Scientist: The target is 4a-hydroxytetrahydrobiopterin dehydratase from Thiotrichaceae, or possibly one domain of it: MSAENLDQAWKVSKRPANISRSFQFETYDALRQFLDDLADVSEKAGYYPNLNFTRTQVNVSIESDADELGSREYQFAEQTDALLTQQAA

The starting binder is a nanobody, numbered sequentially along its chain: QVQLVESGGGLVQAGASLRLSCAASGSLINRPILLMGWYRQAPGKQRELVAAILGRNGSTNYADSVKGRFTISRDRAKNMVYLQMNSLKPEDTAVYYCNFEPFGSSGGKESWGQGTQVTVSS

Structure prediction before any mutation:
Amino acid sequence: MSAENLDQAWKVSKRPANISRSFQFETYDALRQFLDDLADVSEKAGYYPNLNFTRTQVNVSIESDADELGSREYQFAEQTDALLTQQAA
Amino acid sequence: QVQLVESGGGLVQAGASLRLSCAASGSLINRPILLMGWYRQAPGKQRELVAAILGRNGSTNYADSVKGRFTISRDRAKNMVYLQMNSLKPEDTAVYYCNFEPFGSSGGKESWGQGTQVTVSS
């Protein structure tokens, strides 16, 4: 189940239906690489999350068009988390 | 292809303010993941980020040396990006460049303006 596989770092909200997570980076270059990879994930998925950033942090917010979160939002969160494995390795 | 034109540079005394403008041609500014920003380069130094703004939601990032003094903003209707520079110091002397950086494989290449000189005398 997508919700059962969701990393606990994702914060879930119900009004509006939303999940969000902050991603930390040691350098601005690593942050920009994350944005580049996330843009490719977004384009392939046909969905663009809301993004906020600081010098070392990106907050990714995934909102549902419906009143509740579904598998599409959870799958996007999993795809985003996979980018950490690529960078950390 | 995007063209960027900077304006608003000049020679000012320390403590003064300047507002830089960057005019972008085309519709690139509407891309969902686009980083727009100002960089500067002083003679003999590497180009450094001054301020950046994400196009869609306006999230901003500043160099520590300019926090509290500089403000980046944009006007989507006019395809403009601005840098308000207050409390200028001689250390802010540099050529300032506007930069648009699209992300993703289909985003195209980043674009740079020709630069505008800012000189702050003591």

How does it sit?

Colleague: Every structure and outcome here is computed, and none has been checked by experiment. The binder spans a helix and a strand. In CDR1, P32 meets target Y48, I33 lies against target A39, Y48 and L51, and L35 rests on target F53. CDR2 follows the strand, with N57 and S59 hydrogen-bonding to its backbone. CDR3 follows the helix: E101 pairs with target R32, F103 covers target R32, L35 and D36, and residues 104 to 106 hydrogen-bond to target D36, D40 and E43.

Scientist: The first trial makes S59->N and N61->Y in CDR2. What happens?

Colleague: It underperforms badly in silico, with no reliable binding pose. S59 had bonded to the backbone of target F53, and N61 lay against target F53 and T54. Larger side chains may crowd the strand, though either change could be responsible.

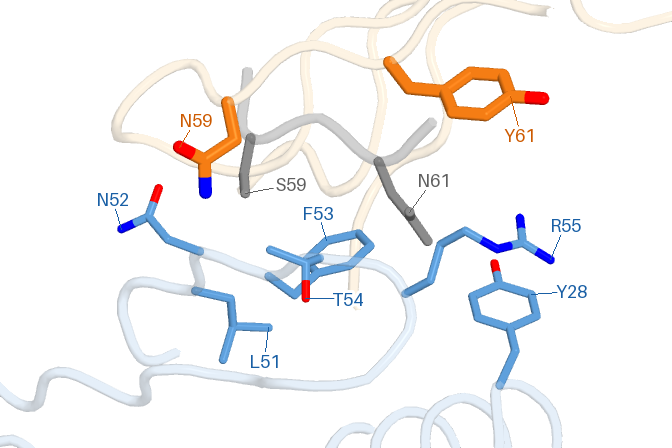
S59->N and N61->Y near target N52, F53 and T54, with old side chains gray, new ones orange and target residues blue. These views use one predicted model apiece and draw its polar contacts as dashes; the text counts only contacts that most of the models share.

Scientist: What about F103->Y with G104->D, in CDR3?

Colleague: That comes out behind in the prediction, and its placement is uncertain. Tyrosine adds a hydroxyl to the ring that covered target L35. Aspartate puts a negative charge where glycine's backbone bonded to target D36, so repulsion is plausible.

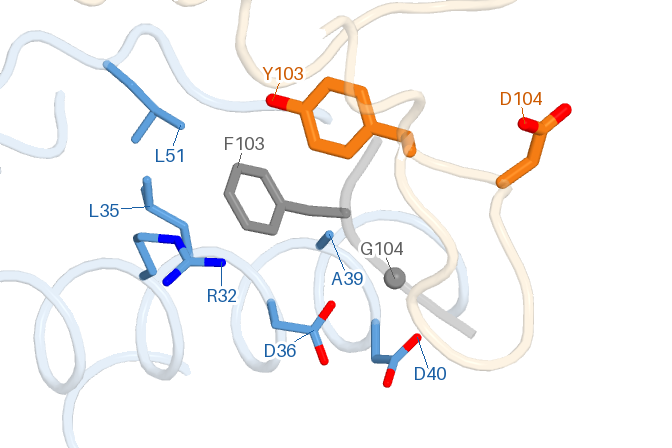
F103->Y and G104->D overlaid on the earlier pose, near target R32, L35 and D36.

Scientist: And L35->D in CDR1 with F103->W?

Colleague: The modelled interface deteriorates sharply, and no pose is convincing. Binder L35 gave target F53 a hydrophobic partner, which aspartate would replace with a charge. Tryptophan may also be too broad for F103's place on the helix.

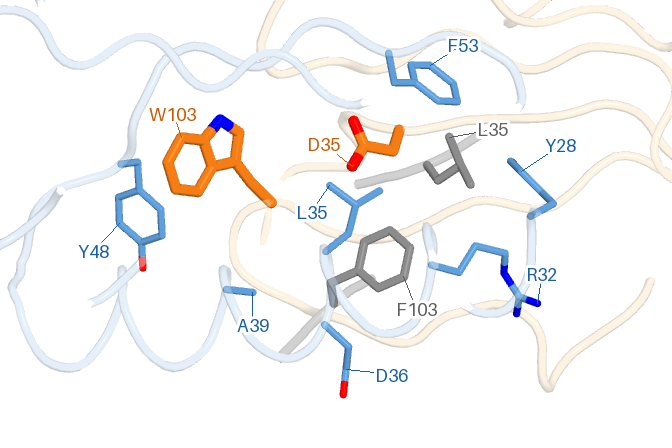
L35->D and F103->W overlaid on the earlier pose, near target R32, L35 and F53.

Scientist: Suppose CDR3 takes E101->V and G104->E.

Colleague: It falls far behind in the prediction, without a dependable pose. Valine cannot make E101's salt bridge to target R32, and the new glutamate would sit near acidic target D36 and D40. Both could hurt.

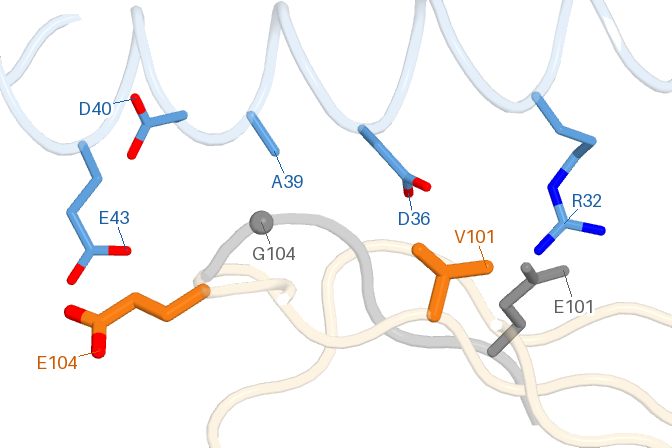
E101->V and G104->E near target R32, D36 and D40.

Scientist: How do I33->V and S59->I fare?

Colleague: They underperform heavily in silico, leaving the pose unresolved. Valine shortens the binder's reach toward target A39, Y48 and L51. Isoleucine removes the serine hydroxyl beside target F53's backbone and adds bulk, which may suit an exposed strand poorly.

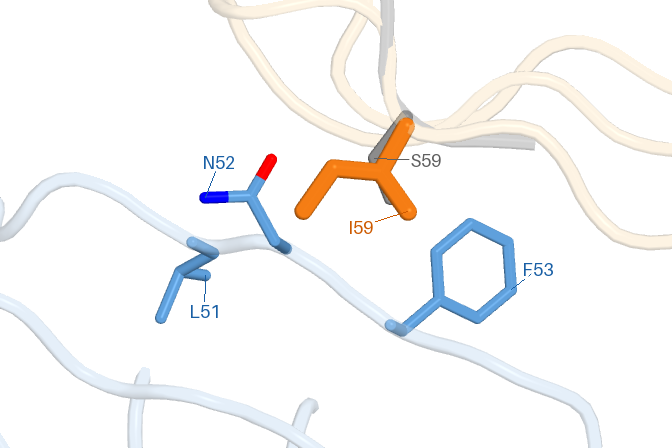
S59->I overlaid on the earlier pose, near target L51, N52 and F53.

Scientist: What of P32->L with S105->Y?

Colleague: The modelled interface deteriorates, and the binder has no trustworthy placement. P32 touched target Y48, while S105 bonded to target D40 through backbone and side chain. Losing proline's rigidity or fitting a large ring beside the helix might account for it.

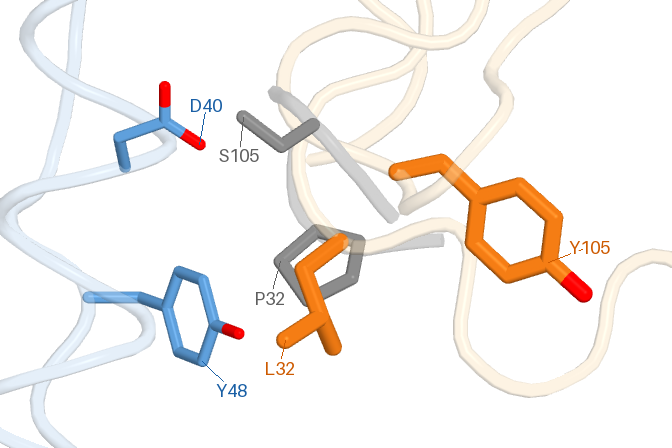
P32->L and S105->Y overlaid on the earlier pose, near target Y48 and D40.

Scientist: And I33->D with S105->G?

Colleague: This pair comes out far behind in the prediction, again with no settled pose. Glycine drops the hydroxyl that bonded to target D40. Aspartate would bring a charge into I33's hydrophobic patch around target A39, Y48 and L51, which is probably costly.

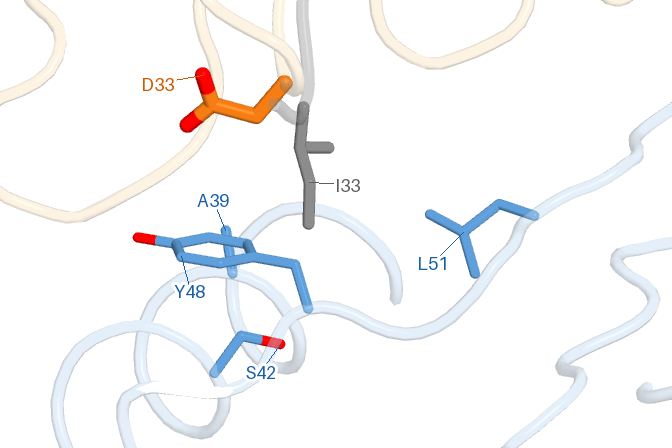
I33->D near target A39, Y48 and L51.

Scientist: Take N57->Y with G104->I.

Colleague: It roughly ties in silico, so the starting design remains the baseline. Binder residue 57 trades its bond to target L51's backbone for one to P49's, and lies against both. I104 only grazes the helix. Binder R31 gains salt bridges to target D40 and E43, but E101's bridge and S59's backbone bond disappear, so gains and losses may cancel.

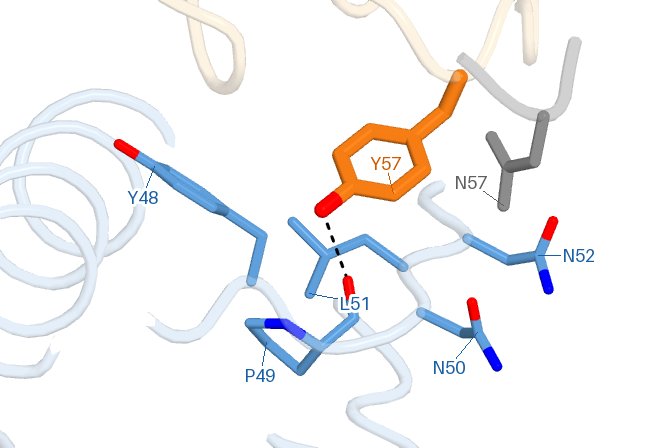
N57->Y near target P49, N50 and L51.

Scientist: What do L35->I in CDR1 and G58->A in CDR2 do?

Colleague: The modelled interface improves, and this becomes the baseline. I35 rests on target F53 as leucine did. A58, like the glycine, makes no lasting contact, but neighbouring N57 now touches target N50. A subtly better fit or a stiffer CDR2 could be behind the gain.

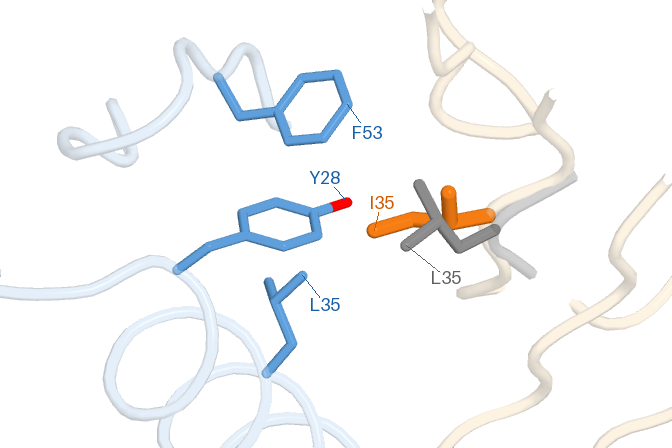
L35->I near target Y28, L35 and F53.

Scientist: From there, L54->F in CDR2 with G104->S?

Colleague: That underperforms the baseline by a wide margin in silico, and no clear pose emerges. L54 fitted against target L51 and F53, where a rigid ring may not. Serine might also disturb the backbone bond from G104 to target D36.

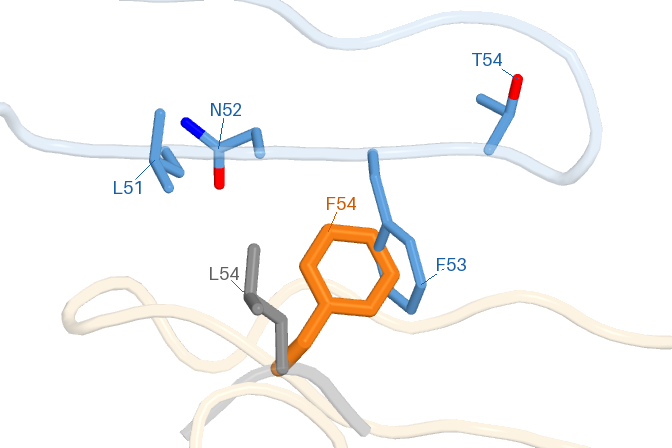
L54->F overlaid on the earlier pose, near target L51 and F53.

Scientist: How about L28->G in CDR1 and P102->A in CDR3?

Colleague: They come out ahead in the prediction and join the baseline. Neither position holds a steady contact before or after. Binder S105 swaps its side-chain bond to target D40 for bonds to E43, while N57 and E101 lose some packing. Added flexibility may let the loops settle, but the contacts don't clearly explain the gain.

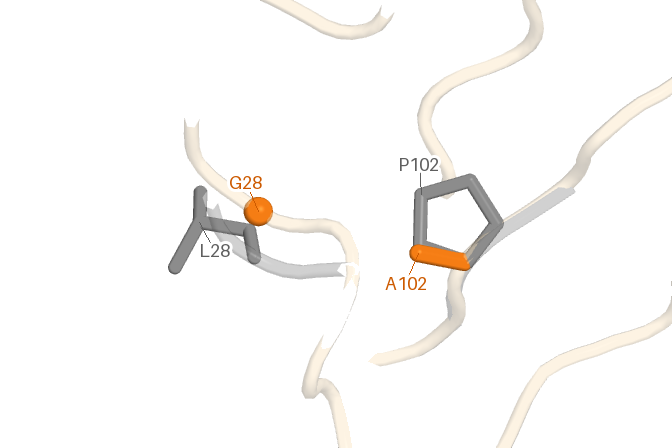
L28->G and P102->A, with no target residue close enough to draw.

Scientist: And R31->H with L34->V, both in CDR1?

Colleague: This outperforms the baseline in silico and replaces it. R31 only brushed target E43, and H31 and both versions of residue 34 have no steady contact. Elsewhere, binder N61 gains a hydrogen bond to target R55, S105 returns from target E43 to D40, and S106 bonds to E43. The benefit looks indirect.

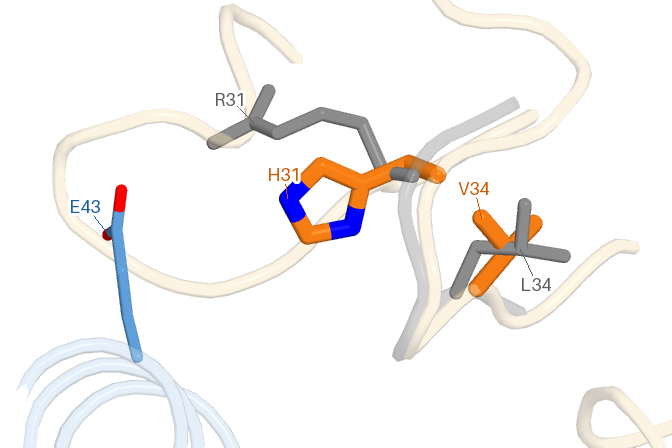
R31->H and L34->V, with target E43.

Scientist: What happens with I33->V and N61->D?

Colleague: The prediction is about level, so the baseline stays. V33 keeps target A39 and Y48 but loses L51. D61 gives up target F53 and forms a salt bridge with R55. Since valine is tolerated here, S59->I looks the likelier problem in its earlier pairing.

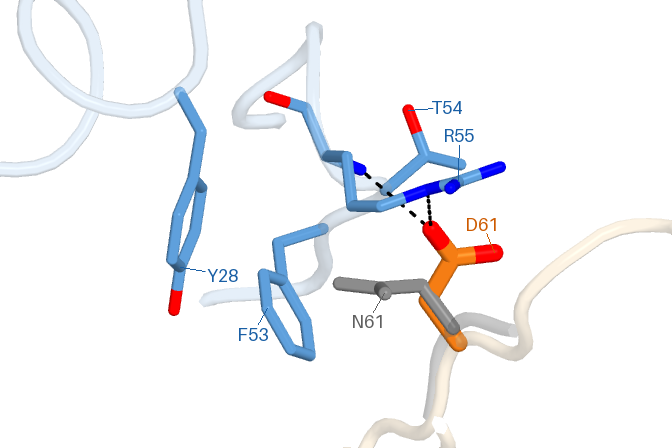
N61->D near target F53, T54 and R55.

Scientist: And N61->V with G104->H?

Colleague: The modelled interface holds about even, and neither change is kept. V61 still lies against target F53, T54 and R55, without the hydrogen bond, while binder D64 pairs with R55. H104 loses the backbone bond to target D36 and only skims the helix. Apparently the interface can rearrange around some larger residues at 104.

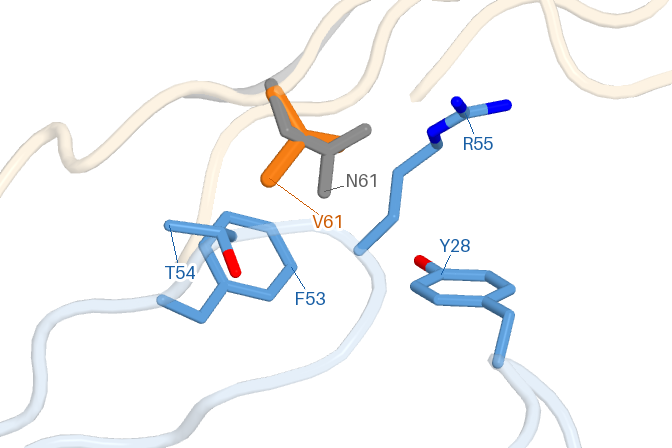
N61->V near target F53, T54 and R55.

Scientist: What about S105->G and S106->K in CDR3?

Colleague: They draw level in silico, leaving the baseline in place. G105 retains the backbone bond to target D40. K106 loses serine's bond to target E43 and finds no steady partner despite its positive charge. These hydroxyls seem dispensable, which points toward I33->D in the earlier trial containing S105->G.

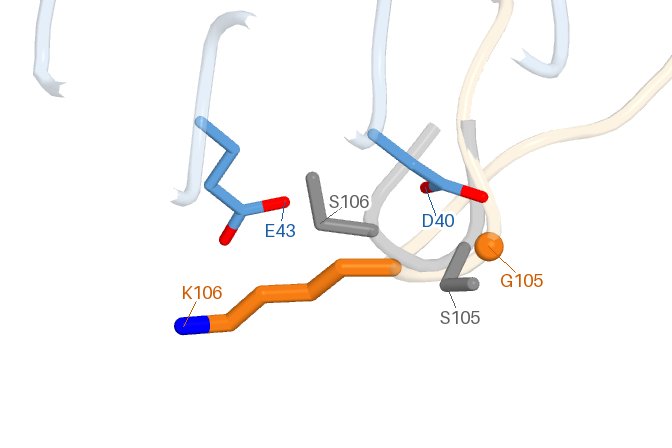
S105->G and S106->K near target D40 and E43.

Scientist: Consider H31->L with A102->V.

Colleague: The modelled interface deteriorates severely. Neither position has a steady contact, before or after. Yet binder L49 and N61 lose their hydrogen bonds to target R55, and S105 loses its side-chain bond to target D40, though N57 regains target N50. Altered loop shape could be the cause.

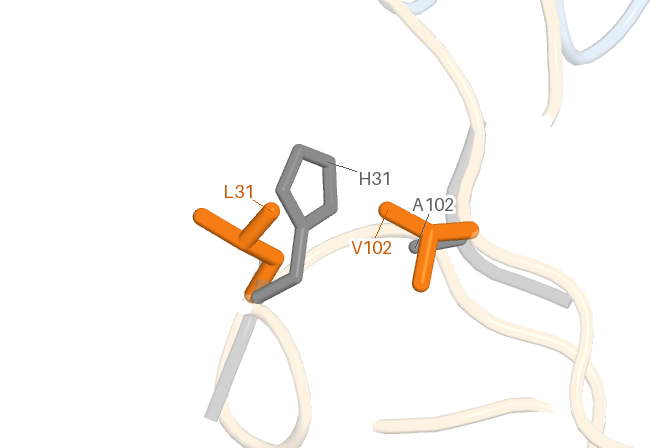
H31->L and A102->V, with no target residue close enough to draw.

Scientist: How does I33->Q with F103->M do?

Colleague: It comes out behind in the prediction. Q33 keeps only target A39, losing Y48 and L51. M103 keeps target L35 and D36 but loses R32, and binder I35 parts from target L35. Thinner hydrophobic packing is the likely cost.

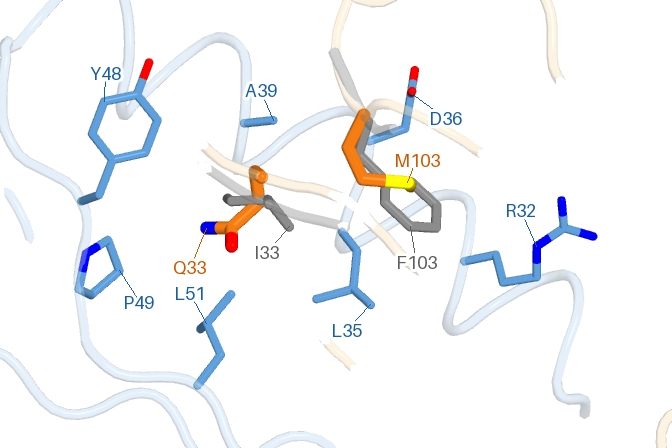
I33->Q and F103->M near target R32, L35, A39, Y48 and L51.

Scientist: And A52->V in CDR2 with G104->S?

Colleague: In silico it underperforms greatly. V52 still touches target F53, but S104 loses the backbone bond to target D36. Binder S105 shifts its bonding toward target E43, and L49 and N61 lose their bonds to target R55. Extra bulk at 52 may displace the binder, though the serine could equally be responsible.

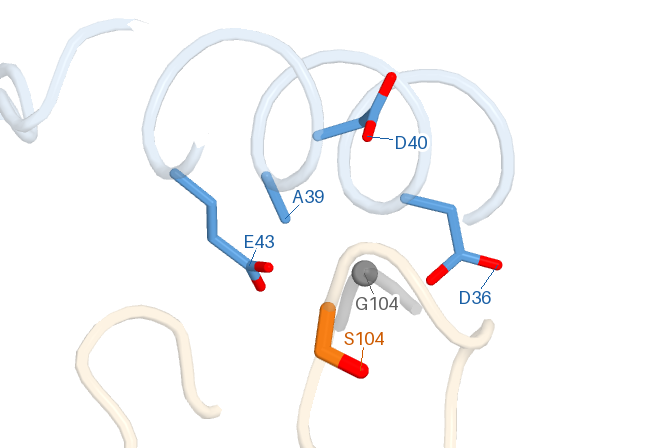
G104->S near target D36, A39 and E43.

Scientist: What about I33->F with S59->N?

Colleague: That lands far behind in the prediction. F33 keeps isoleucine's partners and adds target L38 and P49. But N59 loses target F53 and the bond to its backbone, binder I35 leaves target L35, and the hydrogen bonds from L49 and N61 to target R55 go. Broader contact in one place apparently cannot make up for a loosened strand.

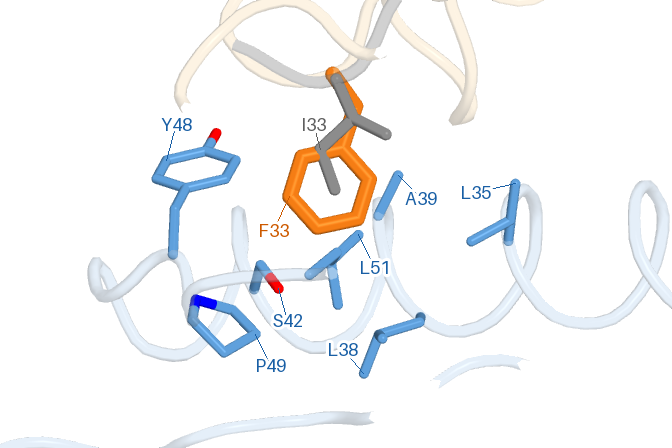
I33->F near target L38, A39, Y48, P49 and L51.

Scientist: So which design is best overall?

Colleague: The one carrying L35->I, G58->A, L28->G, P102->A, R31->H and L34->V: QVQLVESGGGLVQAGASLRLSCAASGSGINHPIVIMGWYRQAPGKQRELVAAILGRNASTNYADSVKGRFTISRDRAKNMVYLQMNSLKPEDTAVYYCNFEAFGSSGGKESWGQGTQVTVSS

It far outperforms the start in silico, with a confidently modelled interface. Of the changed residues, only I35 steadily touches the target.

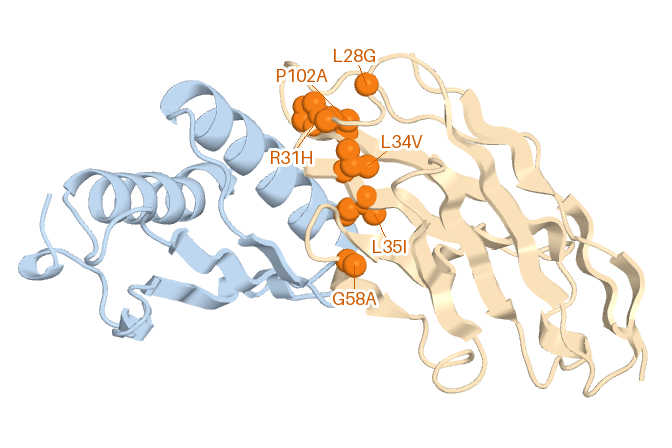
The whole final complex, with the target pale blue, the binder pale orange and the changed side chains as orange spheres.

Scientist: What does this target want from a binder?

Colleague: The predictions favor medium-sized hydrophobic side chains at binder 33, 35 and 54, covering target L35, A39, Y48, L51 and F53, with a small alanine at 52. Along the strand they favor serine at 59, since every trial replacing it falls far behind. Position 61, beside target R55, tolerates asparagine, aspartate or valine. On the helix they favor F103, E101 opposite target R32, and backbone bonds from G104 and residue 105 to target D36 and D40.

They disfavor polar or charged residues in the hydrophobic patch, acids or serine at 104, and extra bulk at 52, 54 or 59. Because the changes come in pairs, each of these preferences is an inference. The predicted gains come from keeping the main contacts while adjusting the loop residues around them.